Mutating a minibinder against an archaeal prefoldin beta subunit

The binder covers a long, narrow surface on prefoldin subunit beta from Archaea, formed mainly by two helices and mixing hydrophobic side chains with polar and charged ones. The binder, an 81-residue miniprotein, lays two helices of its own along it. All structures and binding effects described here come from computation, and none has been measured.

Target sequence: MVTEDIRQRLQMVVAELQSSAQQVASVSGQIKELEATLEHLSTQEEDRAVYRQSGPLLLEVSDRGKLSEDIEKTITTLKEHEQRLVVQEETLRTQYDQMVKQFEGS

Starting binder sequence: MSSIMREQRRMIQESAEMIKILEDQLKKMEEEEDDDDDDDDDMVALVKEQLKNAESNLESAVRILEQLRAIFGDVFIKERA

The predicted pose of the binder on its target:
Amino acid sequence: MVTEDIRQRLQMVVAELQSSAQQVASVSGQIKELEATLEHLSTQEEDRAVYRQSGPLLLEVSDRGKLSEDIEKTITTLKEHEQRLVVQEETLRTQYDQMVKQFEGS
Amino acid sequence: MSSIMREQRRMIQESAEMIKILEDQLKKMEEEEDDDDDDDDDMVALVKEQLKNAESNLESAVRILEQLRAIFGDVFIKERA
Repeated sequence: MVTEDIRQRLQMVVAELQSSAQQVASVSGQIKELEATLEHLSTQEEDRAVYRQSGPLLLEVSDRGKLSEDIEKTITTLKEHEQRLVVQEETLRTQYDQMVKQFEGS
Repeated sequence: MSSIMREQRRMIQESAEMIKILEDQLKKMEEEEDDDDDDDDDMVALVKEQLKNAESNLESAVRILEQLRAIFGDVFIKERA
């Protein structure tokens, strides 16, 4: 019977929906963390050194403006990714609802 | 900051696992059904779309990881040796 195949696909779609929701939340949290980092960087006094960690080394950042630009670019990339994930989740939800109607109507 | 990098690596792994699952599912569907049943074409198209989404998500996650590594350094490369 085809009913077991539909049930298996429905279970898979539920797992995909749960994973998508977790990824959206993770990306949103990463955006907020980077935005906070950018704010902290902008409020640092100019005579204070800023460091980044590279393995066991703590390396001074020579160009704080470039660091800020790179963080801003990363935030932009994350926001674009978040929007794609939201659209993918909406599409997957619609497909799930259609599959449930087919399952119940048969 | 290291939590962001860990989360991106987790997202990369999840996307790669989803690609594997969807590729296996698509292969089974194509081996079991030929051109005899039109309903299989709709399900194959659905799985193909989800595979395309998973591949796009992997590309985005890798790009984000590379941007984070450029900003903050990345011990990940050194530990793979």

Each candidate is made from the baseline, the best design so far, and compared with it. Mutations are always in the binder.

Candidate 1. Ile4, in the binder's first helix, rests against target Gln30, Glu33 and Leu34. What happens with the mutation Ile4 to Ala? Result: The mutation is predicted to be tolerated, and the baseline stays. Alanine only grazes target Gln30, so the packing of the larger side chain seems to contribute little.

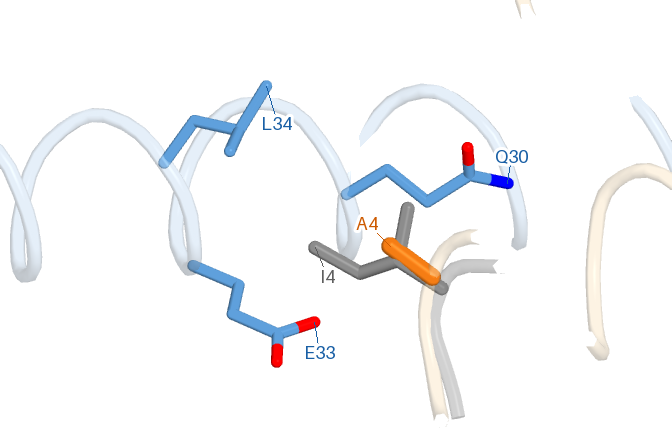
Ile4 to Ala beside target Gln30, Glu33 and Leu34, with the old side chain in gray, the new one in orange and target residues in blue. Throughout, dashed lines are the polar contacts of just the one model drawn; a bond that most other predictions lack is treated as absent in the text.

Candidate 2. Met1, in the loop that begins the binder, lies against target Leu34 and Thr37. How does Met1 to Trp fare? Result: This candidate is less likely to bind, by the model, and is set aside. Tryptophan keeps target Leu34 but loses Thr37, and binder Ile4 and Leu68 both come away from Leu34. The rigid ring may disturb the packing around that leucine.

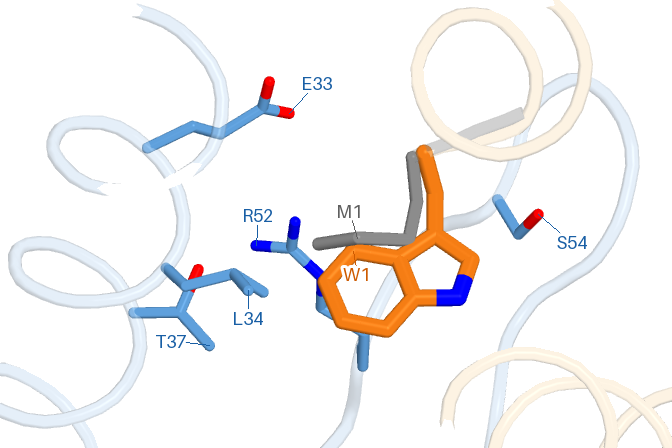
Met1 to Trp, with target Glu33, Leu34, Thr37, Arg52 and Ser54.

Candidate 3. Asn57, in the binder's second helix, packs against target His81 and hydrogen-bonds to Gln88. What does Asn57 to Arg do? Result: It is predicted to destabilize the complex and is not kept. Arginine retains the bond to target Gln88, forms a salt bridge with Glu16 and touches Leu85, while binder Glu49 and Gln50 gain hydrogen bonds. However, position 57 leaves target His81, and binder Leu68 leaves target Leu34. The added polar contacts apparently do not make up for the lost fit.

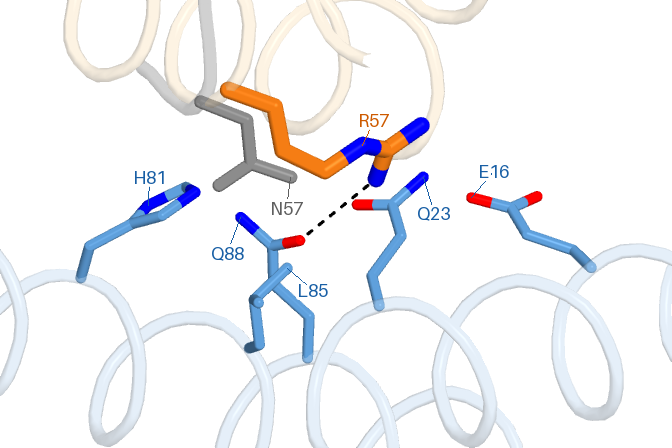
Asn57 to Arg, with target Glu16, Gln23, His81, Leu85 and Gln88.

Candidate 4. Arg63, in the binder's second helix, only brushes target Thr77. Does Arg63 to Lys make a difference? Result: The model finds this candidate about as likely to bind as the baseline, which stands. Lysine keeps the positive charge and the same marginal contact, so the target probably sees little change.

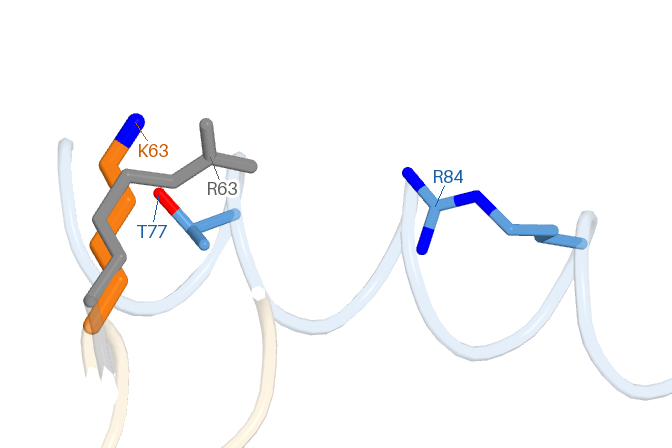
Arg63 to Lys, with target Thr77 and Arg84.

Candidate 5. Gln25, in the binder's first helix, sits just within reach of target Arg9 and Met12. What comes of Gln25 to Tyr? Result: Tyrosine is predicted to be tolerated, without displacing the baseline. It settles against target Met12. Aromatic rings often pair well with methionine, but this contact may be too peripheral to matter.

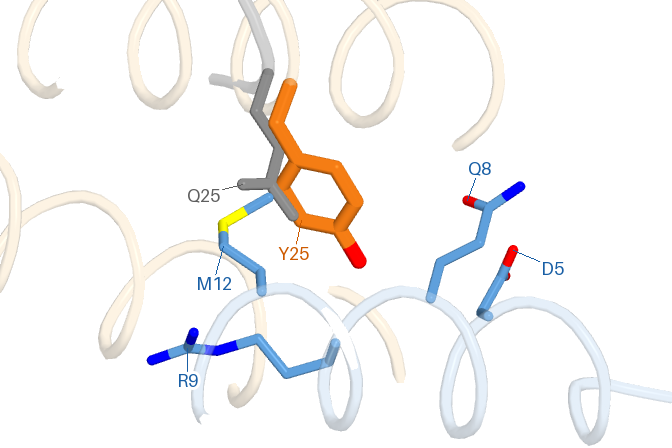
Gln25 to Tyr, with target Asp5, Gln8, Arg9 and Met12.

Candidate 6. Glu14, in the binder's first helix, makes faint contact with target Ser19 and Gln23. What is the effect of Glu14 to Asp? Result: The predicted stability of the complex is essentially unchanged, and glutamate stays. The shorter acid only skims target Gln23, while binder Met43 picks up target Met1. There was probably little at position 14 to lose.

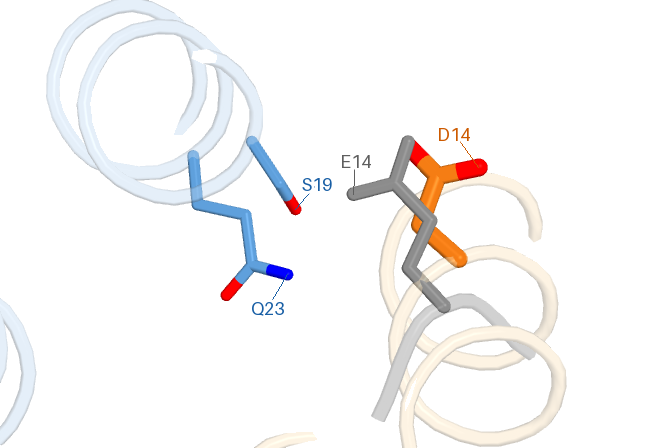
Glu14 to Asp, with target Ser19 and Gln23.

Candidate 7. Leu22, in the binder's first helix, lightly touches target Met12 and Glu16. How does the complex respond to Leu22 to Phe? Result: The mutation is predicted to be damaging and is dropped. The ring packs against target Met12, and binder Asp40 gains a salt bridge with target Arg9. These contacts do not explain the setback, though the larger side chain may fit the binder's own helices less well.

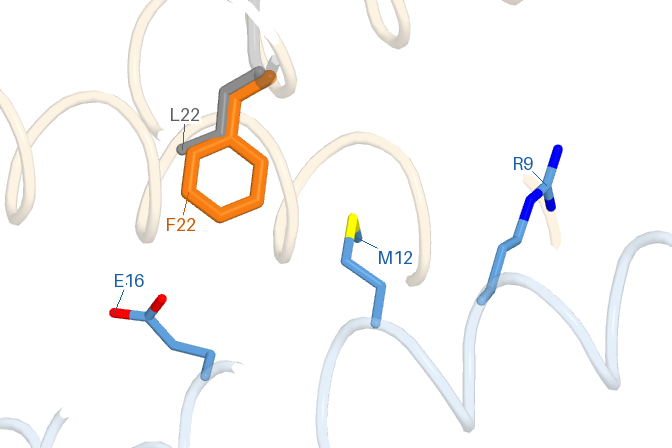
Leu22 to Phe, with target Arg9, Met12 and Glu16.

Candidate 8. Ile64, in the binder's second helix, nestles against target Thr77, Leu78 and His81. What follows from Ile64 to Lys? Result: By the model, this candidate is far less likely to bind, and it is discarded. It cannot be placed reliably on the target, so its contacts are unknown. A likely cause is the cost of putting a charge where a branched hydrocarbon was shielded from water.

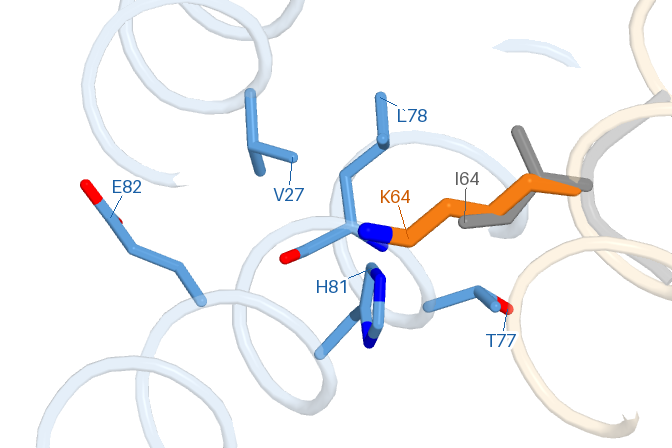
Ile64 to Lys, with the variant laid onto the earlier design's pose near target Val27, Thr77, Leu78, His81 and Glu82.

Candidate 9. Binder Gln25 has only glancing contact with target Arg9 and Met12. What about Gln25 to Glu? Result: The mutation is predicted to be neutral, leaving the baseline as it is. Glutamate lies against target Met12 but forms no salt bridge with nearby Arg9. As with tyrosine, closer contact with Met12 does not seem to be enough.

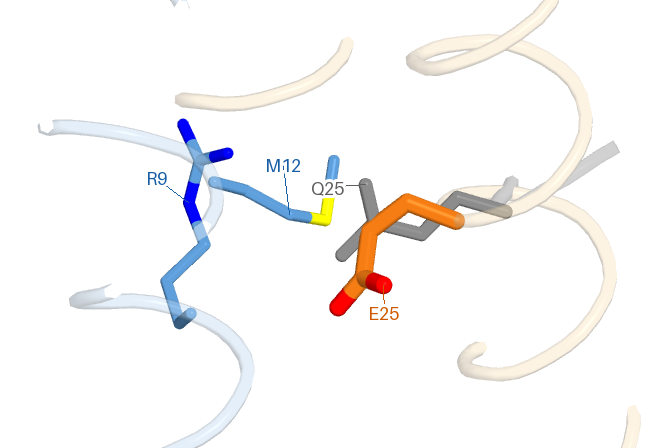
Gln25 to Glu, with target Arg9 and Met12.

Candidate 10. Late in the binder's second helix, Leu68 contacts target Leu34 and Thr74, and binder Ile71 contacts target Asp70 and Ile71. What do Leu68 to Phe and Ile71 to Met do together? Result: The pair is predicted to destabilize the complex, and neither is kept. Phe68 holds target Leu34 but loses Thr74. Met71 keeps target Asp70, loses target Ile71 and makes a backbone hydrogen bond to Arg52. The binder's tail gains contacts with target Ala49, Val50 and Leu58, but binder Phe72 leaves target Leu34. Disruption of this hydrophobic cluster may be the cause, though neither mutation can be singled out.

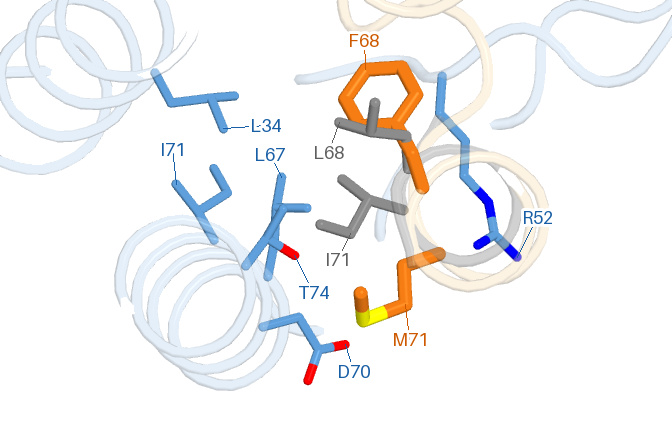
Leu68 to Phe and Ile71 to Met, with target Leu34, Arg52, Leu67, Asp70, Ile71 and Thr74.

Candidate 11. Ser15, in the binder's first helix, just reaches target Gln23. What does Ser15 to Thr bring? Result: The mutation is predicted to be advantageous, and this candidate becomes the baseline. Threonine keeps a hydroxyl and adds a methyl group, yet its contact with target Gln23 is just as faint. The contacts leave the gain unexplained.

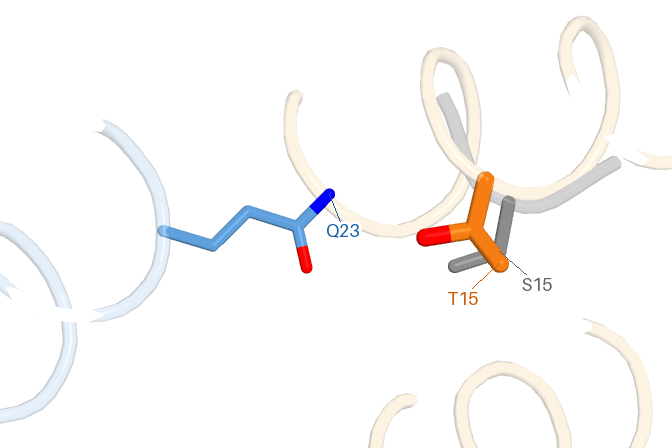
Ser15 to Thr, with target Gln23.

Candidate 12. In the new baseline, binder Asn57 rests on target His81 and hydrogen-bonds to Arg84 and Gln88. How does Asn57 to Thr turn out? Result: It is predicted to be severely damaging, so asparagine remains. Threonine keeps the bond to target Gln88 but loses His81 and Arg84. Both the long arginine and the short, branched threonine give up His81, suggesting that asparagine has the size and shape to engage it and Gln88 at once.

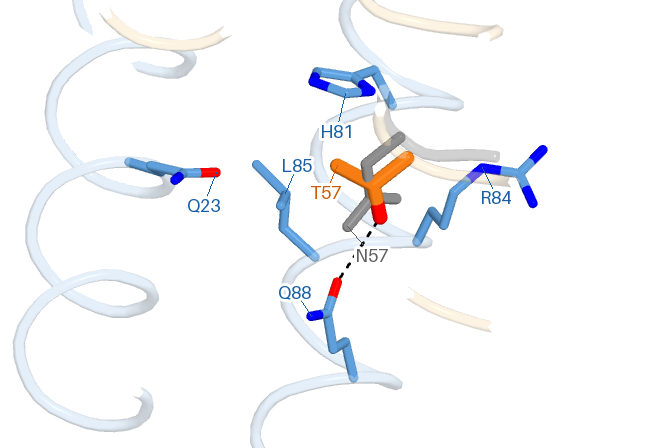
Asn57 to Thr, with target Gln23, His81, Arg84, Leu85 and Gln88.

Candidate 13. Leu46, in the binder's second helix, leans on target Gln95. What changes with Leu46 to Phe? Result: The model makes this candidate more likely to bind, and it takes over as the baseline. Phenylalanine still meets target Gln95, but the binder shifts on the target. Binder Asp40 gains a salt bridge with target Arg9, and binder Gln50 leaves target Leu92. The broad ring may seat this end of the helix better, so the benefit could come from the shift as much as from the ring's own contact.

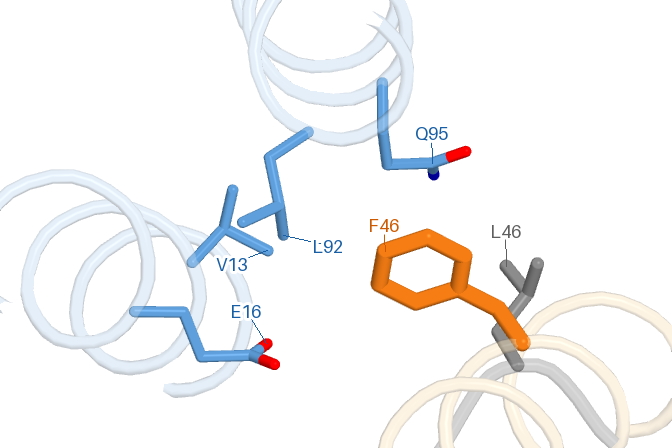
Leu46 to Phe, with target Val13, Glu16, Leu92 and Gln95.

Candidate 14. Val47, in the binder's second helix, touches target Met12. Does Val47 to Thr alter the picture? Result: The mutation is predicted to be tolerated and is not adopted. Threonine, similar in shape but polar, makes no lasting target contact. Binder Ile21 and Gln50 gain packing on target Met12 and Leu92 respectively, while binder Gln25 leaves Met12 and binder Lys28 loses its hydrogen bond to target Gln8. These exchanges may roughly cancel.

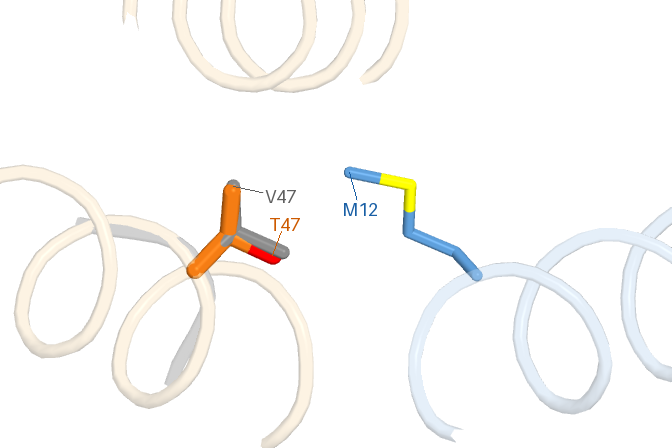
Val47 to Thr, with target Met12.

Candidate 15. Met29, in the binder's first helix, lies against target Arg9, and Met43, in the second, against target Arg9 and Met99. What happens with Met29 to Leu plus Met43 to Leu? Result: Together they are predicted to be damaging, and the baseline holds. Leu29 has no persistent target contact, Leu43 keeps only target Arg9, and the binder shifts. Binder Phe46 and Leu68 gain target Val13 and Leu34 respectively, but the hydrogen bond from binder Lys28 to target Gln8 and the salt bridge from binder Asp40 to target Arg9 are lost. A looser hold around Arg9 is a plausible cause, but this pair cannot show which mutation matters.

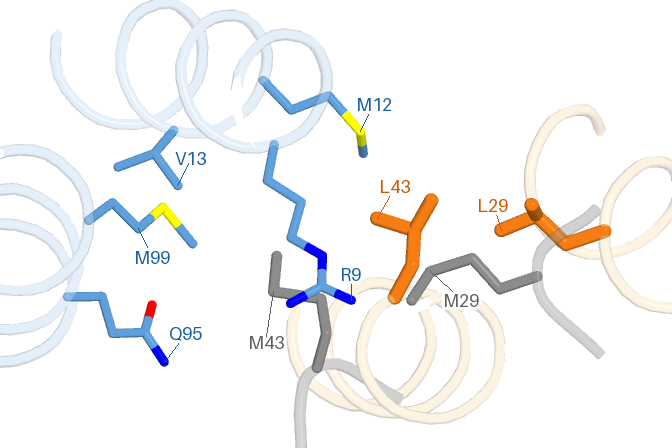
Met29 to Leu and Met43 to Leu, with target Arg9, Met12, Val13, Gln95 and Met99.

Candidate 16. Binder Gln25 now rests on target Met12, while Ala61, in the binder's second helix, has no regular target contact. What is the effect of Gln25 to Glu with Ala61 to Leu? Result: The combination is predicted to stabilize the complex, and both mutations enter the baseline. Glu25 keeps target Met12 and forms a salt bridge with Arg9, Leu61 reaches target His81, and binder Ile4 gains a backbone hydrogen bond to target Gln30. Charge pairing and fuller packing could each help. Glu25 alone was neutral on an earlier baseline, where it made no salt bridge, and Leu61 has not been tried alone, so the credit cannot be divided.

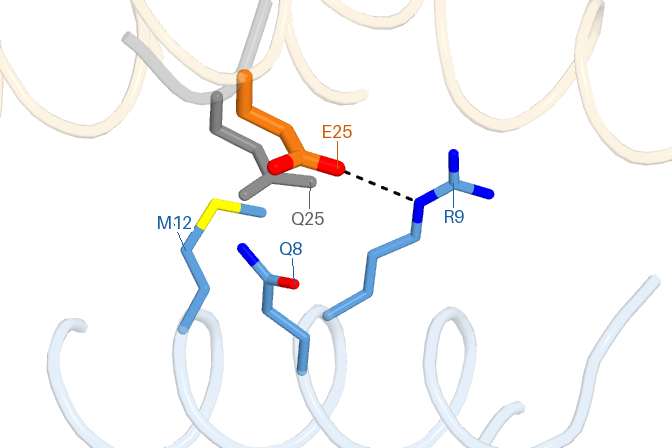
Gln25 to Glu, with target Gln8, Arg9 and Met12.

Candidate 17. Binder Met43 still contacts target Arg9 and Met99. What does Met43 to Leu do by itself? Result: This candidate is neither more nor less likely to bind, by the model, and methionine stays. Leucine keeps target Arg9 and lets go of Met99, a contact that seems dispensable. This points toward Met29 to Leu, or the combination, as the problem in candidate 15, although the baseline has since changed.

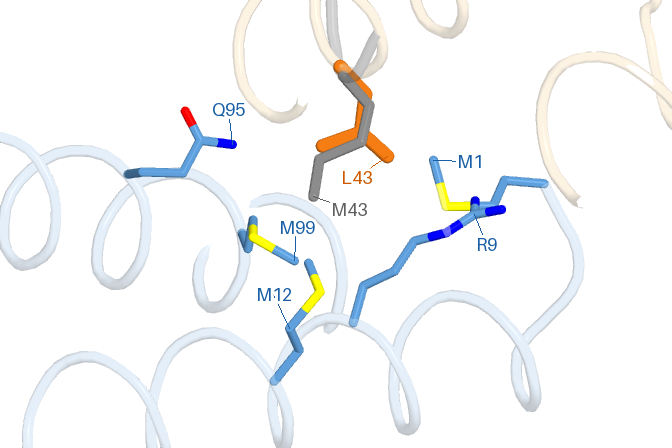
Met43 to Leu, with target Met1, Arg9, Met12, Gln95 and Met99.

Candidate 18. In the binder's second helix, Met43 meets target Arg9 and Met99, and Ser56 grazes target Arg84. How does Met43 to Leu fare alongside Ser56 to Gln? Result: The pair is predicted to be tolerated, and neither is carried forward. Leu43 again keeps only target Arg9, Gln56 finds no stable target partner, and binder Glu32 gains a salt bridge with Arg9. Since Leu43 alone was neutral, Gln56 probably has little effect either.

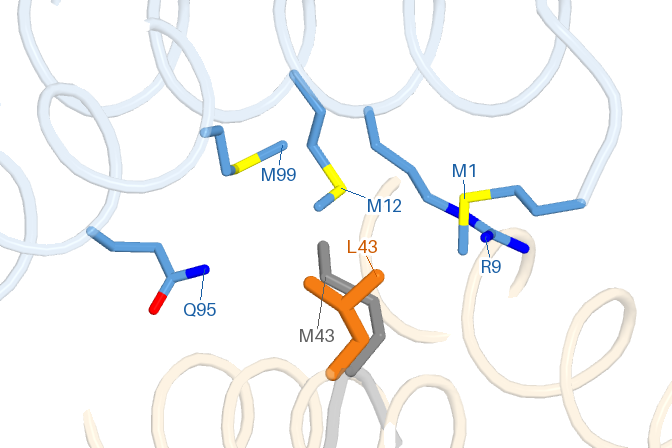
Met43 to Leu, with target Met1, Arg9, Met12, Gln95 and Met99.

Candidate 19. Asp74, in the loop after the binder's second helix, has fleeting contact with target Ser54. What comes of Asp74 to Trp? Result: The mutation is predicted to leave the complex about as stable as before, and the baseline is retained. Tryptophan packs against target Leu67, but a contact made from a possibly mobile loop may add little.

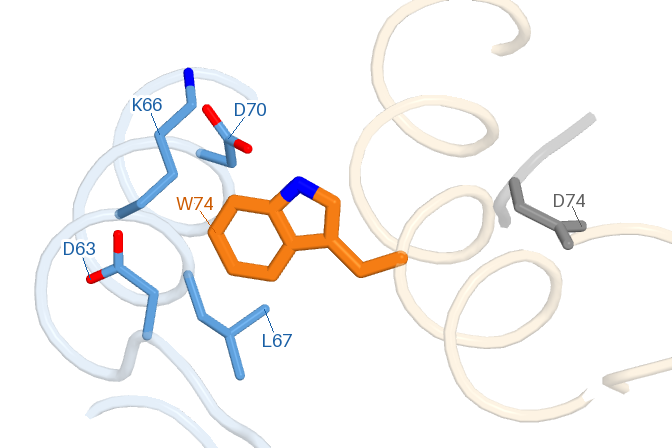
Asp74 to Trp, with the old binder laid onto the new pose near target Asp63, Lys66, Leu67 and Asp70.

The best design overall is candidate 16, which carries Ser15 to Thr, Gln25 to Glu, Leu46 to Phe and Ala61 to Leu. By the model, it is far more likely to bind than the starting design, and its interface is predicted with confidence.

Final binder sequence: MSSIMREQRRMIQETAEMIKILEDELKKMEEEEDDDDDDDDDMVAFVKEQLKNAESNLESLVRILEQLRAIFGDVFIKERA

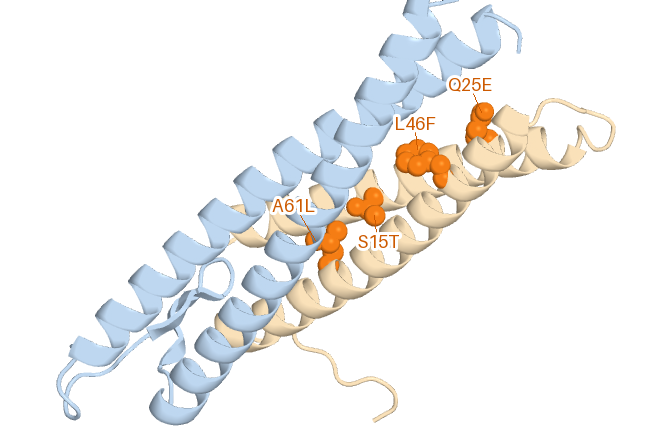
The whole final complex, with the target in pale blue, the binder in pale orange and the side chains that differ from the start as orange spheres.

What does this target want from a binder? The predictions put the most weight on the patch around target His81. They favor a hydrophobic side chain at binder position 64, against target Thr77, Leu78 and His81, and asparagine at 57, spanning target His81 and Gln88. Binder Leu61 adds packing on His81, though its separate value is unknown.

Around target Arg9, Met12 and Val13, the favored design combines acids with nonpolar packing. Binder Glu25 and Asp40 pair with Arg9, Met29 lies against it, Leu22 meets Met12, and the aromatic Phe46 covers target Val13 and Gln95. Midway along the interface, the predictions prefer threonine to serine at binder position 15, which hydrogen-bonds to target Gln23 in the final model. At the far end, they favor keeping binder Met1, Leu68 and Ile71 near target Leu34 and Ile71.

The predictions argue against lysine at binder position 64, arginine or threonine at 57, bulky rings at 1 and 22, and the paired changes tried at 68 and 71 or at 29 and 43. Binder positions 4, 14, 43, 47, 56, 63 and 74 accept the replacements tried. A new contact is not enough in itself, and the model tends to favor designs that preserve the fit around target His81 and Leu34.